# Tuning a nanobody against a thioesterase

Target thioesterase: MTHEPTASGAVDERLSDRGTGELATKMGMEITELSAERAVGSIPVEGNRQPVGLLHGGAYVVLAESLGSMAANVHAGPGRYAVGIELSASHSRSATSGRVTGTCTAIHLGGTLTTHEIVLTDDEGRRCSTVRITNMIRERR

Starting nanobody: QVQLQESGGGLVQPGGSLRLSCAASGSIFSIFLMGWYRQPPGKQREWVATITSNGRANYADSVKGRFAISRDNAKNTVYLQMNDLKPEDTAVYYCNAQTSPEASWGQGTQVTVSS

This is the structural model for those sequences.
Amino acid sequence: MTHEPTASGAVDERLSDRGTGELATKMGMEITELSAERAVGSIPVEGNRQPVGLLHGGAYVVLAESLGSMAANVHAGPGRYAVGIELSASHSRSATSGRVTGTCTAIHLGGTLTTHEIVLTDDEGRRCSTVRITNMIRERR
Amino acid sequence: QVQLQESGGGLVQPGGSLRLSCAASGSIFSIFLMGWYRQPPGKQREWVATITSNGRANYADSVKGRFAISRDNAKNTVYLQMNDLKPEDTAVYYCNAQTSPEASWGQGTQVTVSS
């Protein structure tokens, strides 16, 4: 958390690591690619563990939802926005250390609905979870 | 709500350079990612580059090594330095700011690379 003052409030602690929203910030989420067709981000296992020490199953879902929703919002473009309406997840392998990476790719980019798949992998590239999310595109106002 | 104002587009010869600027105002505290996208004539909008609030930059393969994204936190402005411009870089360039769950877009600035 930085204490260094900046002119015009351009970069304070809320704009820096905390600008991704409270939950994403608490989870250590990082986003590295973002387009309507593709988004990539990651979370550490550390700090997101379930009681026996594996990455919490819900953590995959939060990362996946974030990626899918942001990609849908890029698709929506000016004057519109995306709202998540359905998500399903199948967890197939545990993650115990390092970071889990989500790779989001578009299945369908429509005028009313979008569908994305998010594949979540460990540091060795092994698939840990598969998520599908549907967003509805809404008009602003 | 975040307002974005783009500038710096224009006509340039192949091999030339341009620097695009995007000034952000309003509820800037919620921005976690800013970026540039472009829409070539008759094509869909495509990603060009993104920069995180702490300065981490990522680029589309087609522009790596030629384009550089940067930010000036004192001015709440993100820049896209475009070098070695090619005709295929001709497009309307849009600035984007991501706030969860929404995004804000600039109005777009035309870049035309023509000999």

The structures and outcomes described here all come from computational prediction, and none has been measured.

## CDR2 and the target strand

The first step makes N58Y in the nanobody's CDR2, and the result is level with the starting design by the score. N58 rests against target T32. The larger tyrosine also reaches target I31, while the pose shifts and nanobody I28 meets target L15. The added contact brings no clear advantage, so the starting design remains the current lead.

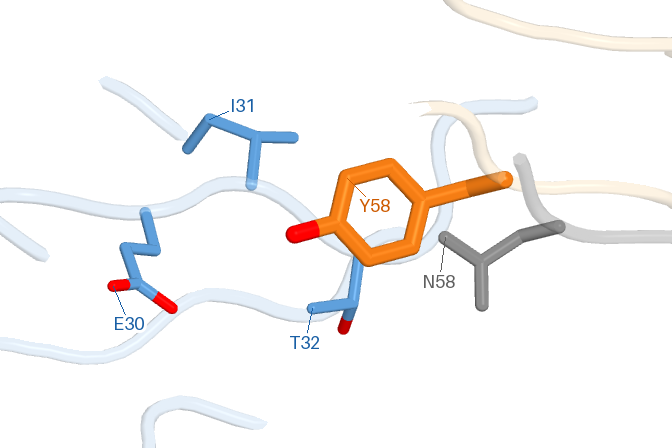
N58Y beside target E30, I31 and T32, with the old side chain in gray, the new one in orange and the target's residues in blue. Here and below, any dashes link polar atoms that lie close in one sampled model; some don't hold up in repeat predictions, and the text doesn't count them.

## CDR1 and its neighboring loops

I31T+A103K is far inferior to the current lead by the score. Before the change, nanobody I31 in CDR1 only grazes target L15, and A103 in CDR3 only grazes target R140. Afterward, the nanobody cannot be placed with confidence. A lysine near that arginine could cause charge repulsion, but its effect cannot be separated from that of I31T.

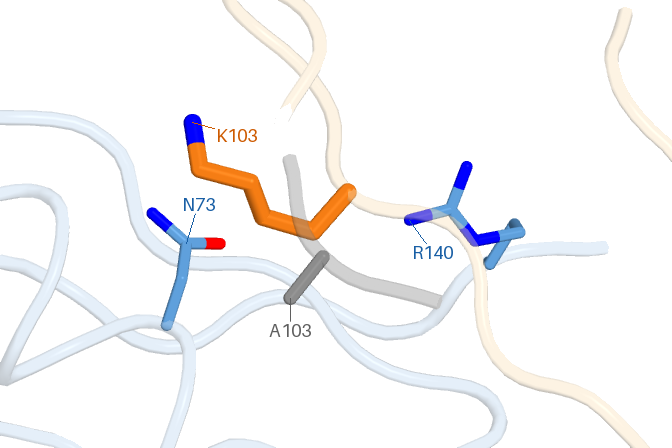
A103K, shown with target N73 and R140.

Next comes F29N+E102D, which proves inferior by the score. In the current lead, F29 brushes target D12, R14 and L15, while E102 lies against target Y81 and forms a salt bridge with target R140. The mutant has no reliable pose to inspect. Aspartate keeps the negative charge but may be too short for the bridge, and removing the CDR1 aromatic ring may also matter.

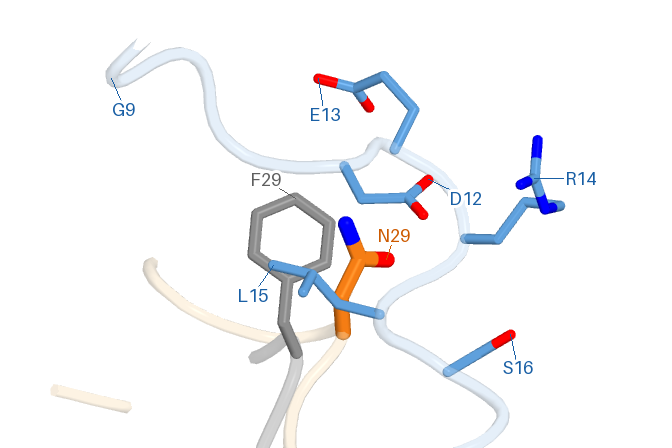
F29N near target D12, R14, L15 and their neighbors.

With F32W+L33W+T52V, the design is inferior by the score. Nanobody F32 originally sits against target T20 and M70, L33 lightly touches target I31 and L34, and T52 has no stable partner. The new complex is too uncertain to show contacts, though two adjacent tryptophans could plausibly crowd this part of CDR1.

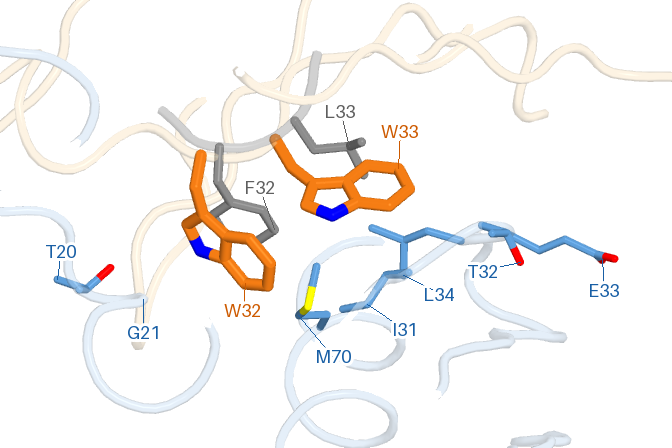
F32W+L33W among target T20, I31, L34 and M70.

The CDR1 mutation I31L leaves the design about even by the score. Leucine gives up the faint contact with target L15 and finds no lasting replacement. As the pose shifts, nanobody F32 gains target A24 and M29, and nanobody L33 gains target I31. The rearrangement yields no net benefit, and the mutation is not kept.

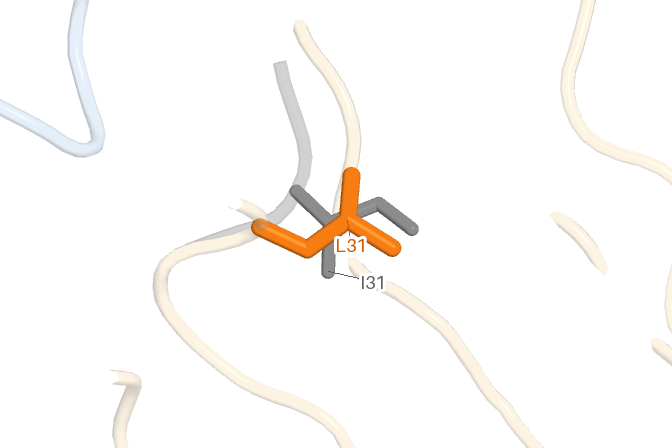
I31L, with the old nanobody laid onto the new pose and no target residue near enough to draw.

F32K+T50Y+E102D comes out far inferior by the score. It puts a charge in place of the ring that meets target T20 and M70, enlarges a CDR2 residue with no steady contact, and shortens the partner of target R140. No dependable pose results. Burying lysine in a largely nonpolar site would be costly, although any of these mutations could contribute.

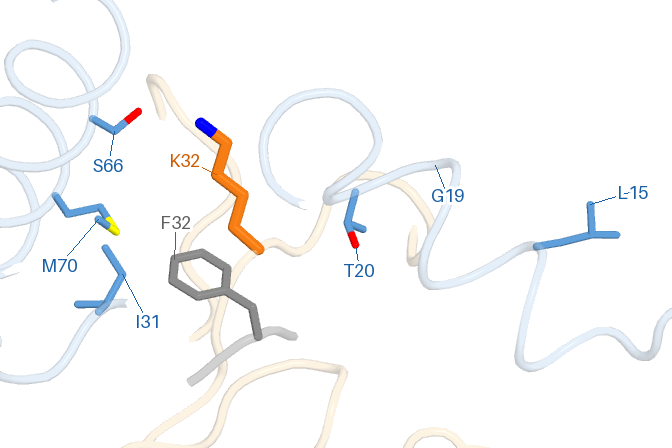
F32K with target L15, T20, I31 and M70.

## CDR2 and CDR3 between strand and helices

T50V+T99I is superior by the score and becomes the current lead. Neither threonine has a consistent target contact. In their place, V50 skims target I31 and L34, and I99 in CDR3 settles against target D17. The pose also moves, bringing nanobody F32 against target A24, M29 and I31. Valine swaps threonine's hydroxyl for a methyl group, which may suit the nonpolar strand residues, but the credit belongs to the pair.

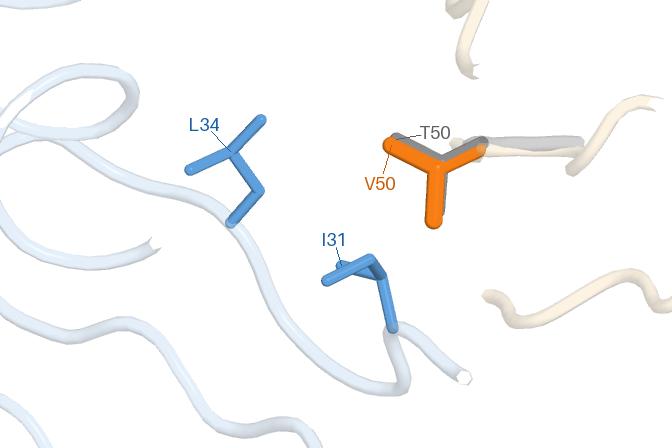
T50V beside target I31 and L34, with the old nanobody laid onto the new pose.

Adding Q98F in CDR3 gives a design that is superior by the score, and it is carried forward with T50V+T99I. Glutamine already lies against target L34 and M70. Phenylalanine keeps both and extends to target V74. These side chains form a hydrophobic patch spanning strand and helix, which probably accommodates an aromatic ring better than a polar amide. Here the gain can be assigned to a single mutation.

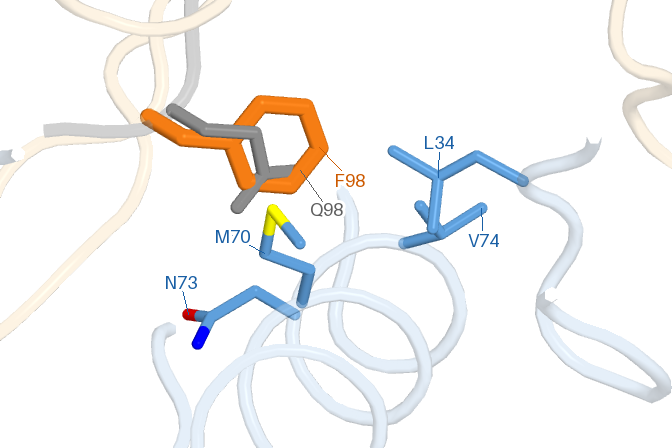
Q98F with target L34, M70, N73 and V74.

## CDR1 positions 32 and 33

On its own, L33I is inferior by the score. The nanobody's leucine contacts target I31 and M70, and isoleucine retains them while adding target L34. The contacts therefore do not explain the decline, and they show that touching more of the target need not improve a design.

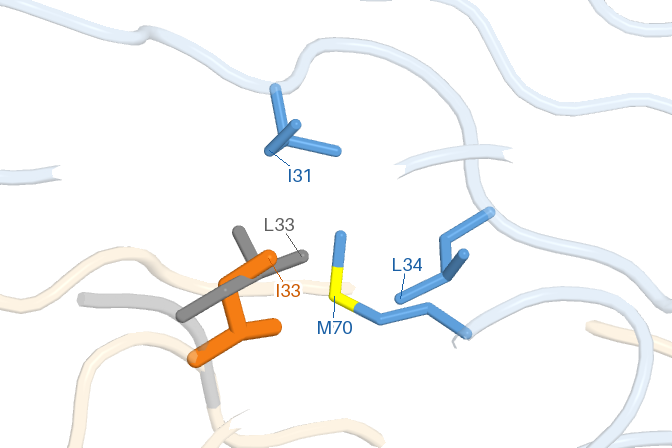
L33I next to target I31, L34 and M70.

The step to F32N is far inferior by the score. In the current lead, the phenyl ring nestles among target G21, A24, M29 and I31, whereas asparagine retains only a glancing contact with G21. A small polar side chain apparently cannot fill this nonpolar recess. With no other mutation involved, this is direct evidence that F32 matters to the predicted interface.

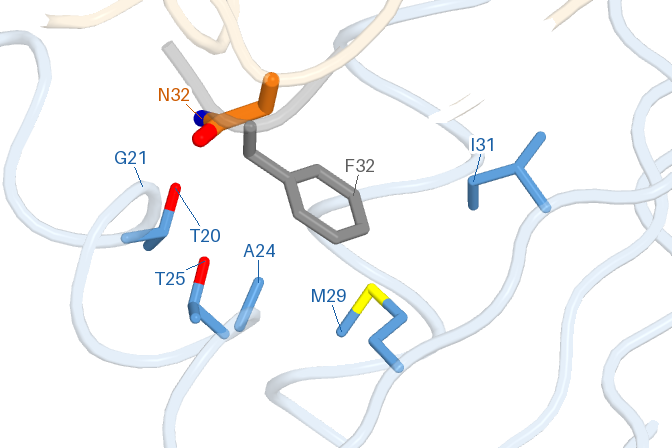
F32N amid target G21, A24, M29 and I31.

## Around CDR3 and the rim of the interface

By the score, N58Y+A103Y+S104Y is far inferior. In the current lead, N58 hydrogen-bonds to the backbone of target I31 and leans on target T32. Nanobody A103 just reaches target N73 and R140, and S104 has no regular partner. The mutant's placement is uncertain. Since N58Y is neutral in the starting design, the bulky CDR3 tyrosines are suspects, but N58 now has a hydrogen bond to lose as well.

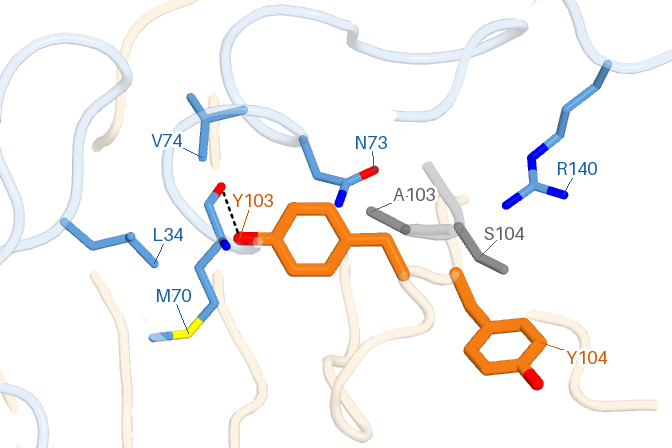
A103Y+S104Y with target N73, V74 and R140.

G26S+S100V+S104F yields a design inferior by the score. Nanobody positions 26 and 104 make no sustained contact before or after. Position 100 trades a light touch on target T20 for packing against target M70, while F32 loses target G21, A24 and M29. The new valine contact may not make up for that disturbance in CDR1, whichever mutation causes it.

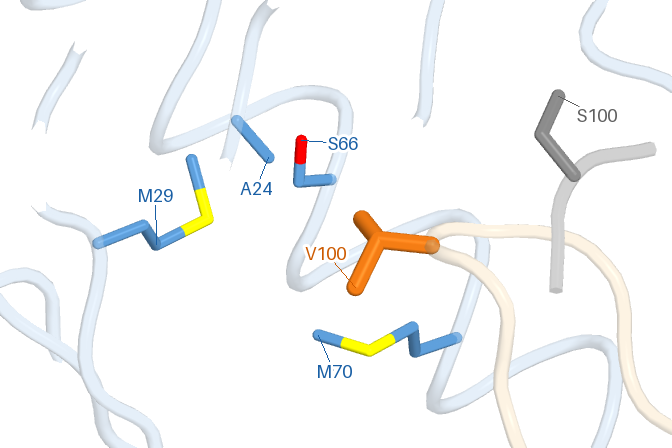
S100V with target A24, M29, S66 and M70, the old nanobody laid onto the new pose.

The pair S27Y+S100R is far inferior by the score. Both serines make only marginal contact, S27 with target R14 and S100 with target T20, and no trustworthy pose emerges once they are enlarged. There may be little room for arginine at position 100, though the CDR1 tyrosine cannot be ruled out as a cause.

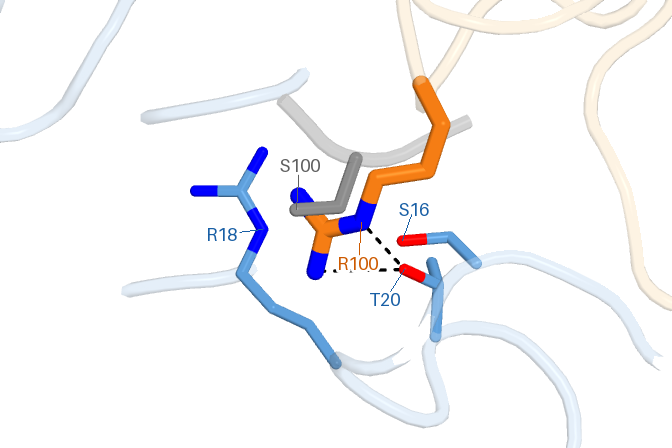
S100R near target S16, R18 and T20.

Combining S30R+F32Y+E102S makes the nanobody inferior by the score. Position 30 exchanges slight contacts with target L15, G19 and T20 for a slight one with target D17. Y32 holds target G21 but loses A24, M29 and I31, perhaps because its hydroxyl fits poorly there. S102 cannot form the salt bridge to target R140 and merely brushes target N73 and Y81. Both CDR1 and CDR3 thus give up contacts.

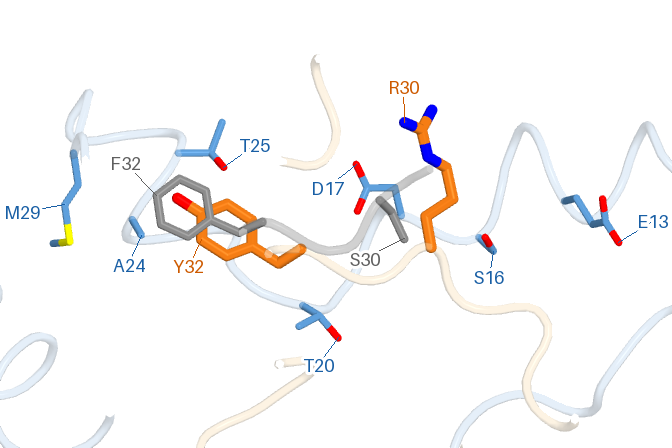
S30R+F32Y with target D17, T20, A24 and M29.

F98V+E102Q, both in CDR3, is far inferior by the score. Valine keeps target L34 and M70 but falls short of V74. Neutral glutamine loses the salt bridge and the packing against target Y81, only grazing target N73 and R140. In the shifted pose, nanobody N58 moves its hydrogen bond from the backbone of target I31 to that of T32, and P101 meets target S69. Meanwhile F32 loses target G21, and framework W47 loses target E33. The missing ring and the missing charge may both contribute.

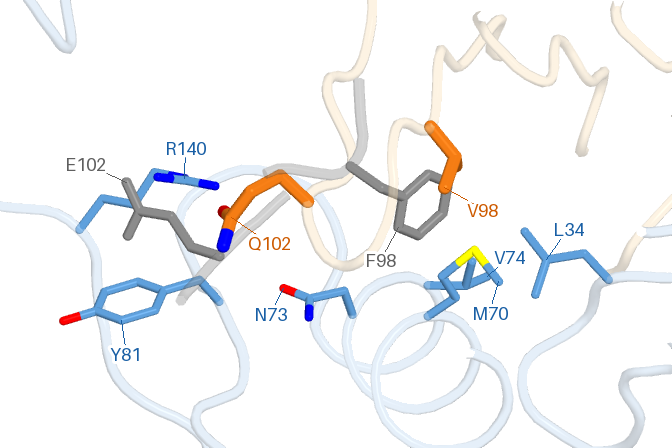
F98V+E102Q with target L34, M70, V74, Y81 and R140.

## The loops along the target's helix and strand

S53Y in CDR2 is essentially tied with the current lead by the score and is not carried forward. Serine hydrogen-bonds to target T25, while tyrosine makes only fleeting contact with it. That hydrogen bond appears dispensable, possibly because water can satisfy the same groups.

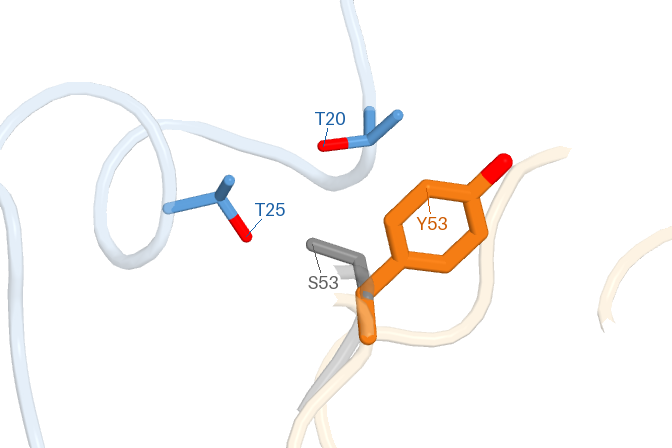
S53Y beside target T20 and T25.

The score places S30D+F32I as far inferior. Where serine only skirts target L15, G19 and T20, D30 forms a salt bridge with target R18. I32, however, keeps only target G21 from the ring's former contacts. Elsewhere, nanobody P101 gains target S69 and N58 loses its bond to the backbone of target I31. A new salt bridge does not rescue the design, and hydrophobicity alone may be insufficient at position 32.

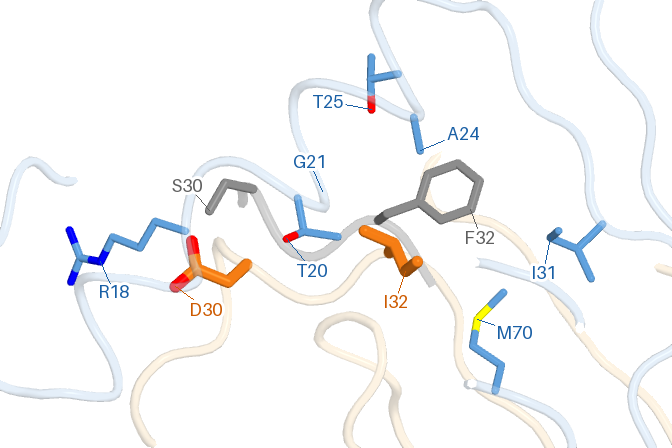
S30D+F32I with target R18, G21, A24 and I31.

L33I+N58G+S100G is far superior by the score and becomes the current lead. I33 contacts target I31 and M70, just as leucine does. G58 gives up the hydrogen bond to target I31 and scarcely reaches target T32, while G100 keeps a light contact with target T20 and adds one with D17. Nanobody V50 now presses against target I31, T32 and E33.

Glycine removes a side chain and frees the backbone, which may let CDR2 settle closer to the strand. Because L33I alone is inferior, the gain probably depends on one or both glycines, but their separate effects are unknown.

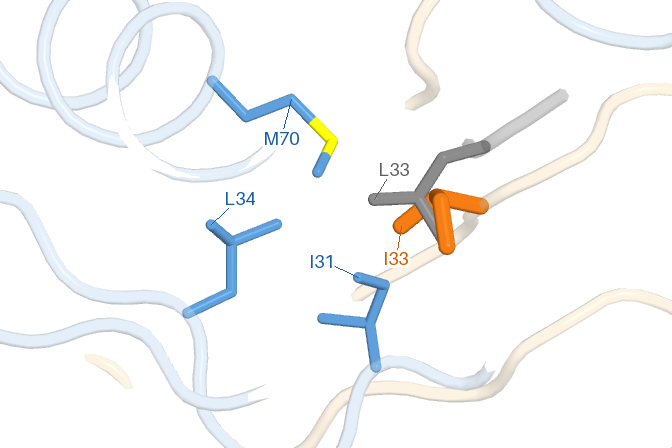
L33I with target I31, L34 and M70.

## What this target wants from a binder

The best design carries L33I+T50V+N58G+Q98F+T99I+S100G. It is far superior to the start by the score, and its interface is predicted with confidence.

Final nanobody: QVQLQESGGGLVQPGGSLRLSCAASGSIFSIFIMGWYRQPPGKQREWVAVITSNGRAGYADSVKGRFAISRDNAKNTVYLQMNDLKPEDTAVYYCNAFIGPEASWGQGTQVTVSS

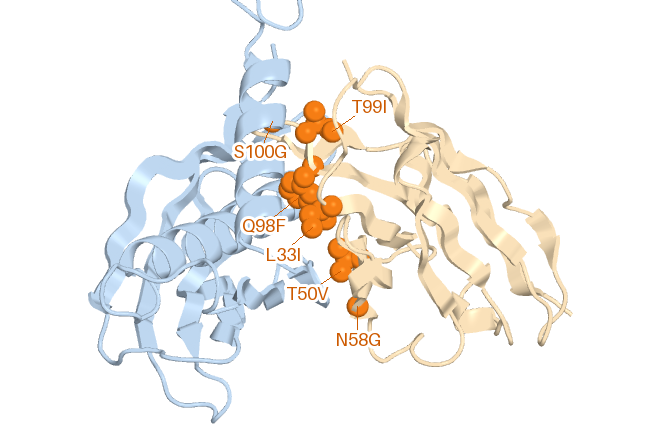
The whole final complex, with the target in pale blue, the nanobody in pale orange and side chains that differ from the start as orange spheres.

The predictions favor a hydrophobic center built on two phenylalanines: F32 against target A24, M29 and I31, and F98 against target L34, M70 and V74. Single mutations support both choices. Aliphatic residues accompany them, with I33 on target I31 and M70, V50 along the target strand from I31 to L34, and I99 on target D17. These, like the glycines at 58 and 100, are favored only as parts of combinations.

Polar contacts surround that center. Nanobody E102 supplies a negative charge for target R140, and R56 a positive one for target E30, which also hydrogen-bonds to nanobody N54. Nanobody T52 and Y37 bond to the target backbone at I31 and L34, respectively, and the backbone of P101 bonds to target N73. Large side chains extend the modelled interface: F29 on target R14 and R18, framework W47 along target T32 to S35, and framework W105 and R45 around target P78.

The predictions argue most clearly against a small polar residue at position 32, and every combination that replaces F32 also fares worse. With less certainty about the individual mutations, they disfavor shrinking F98, shortening or neutralizing E102, and adding bulk at nanobody positions 100, 103 and 104.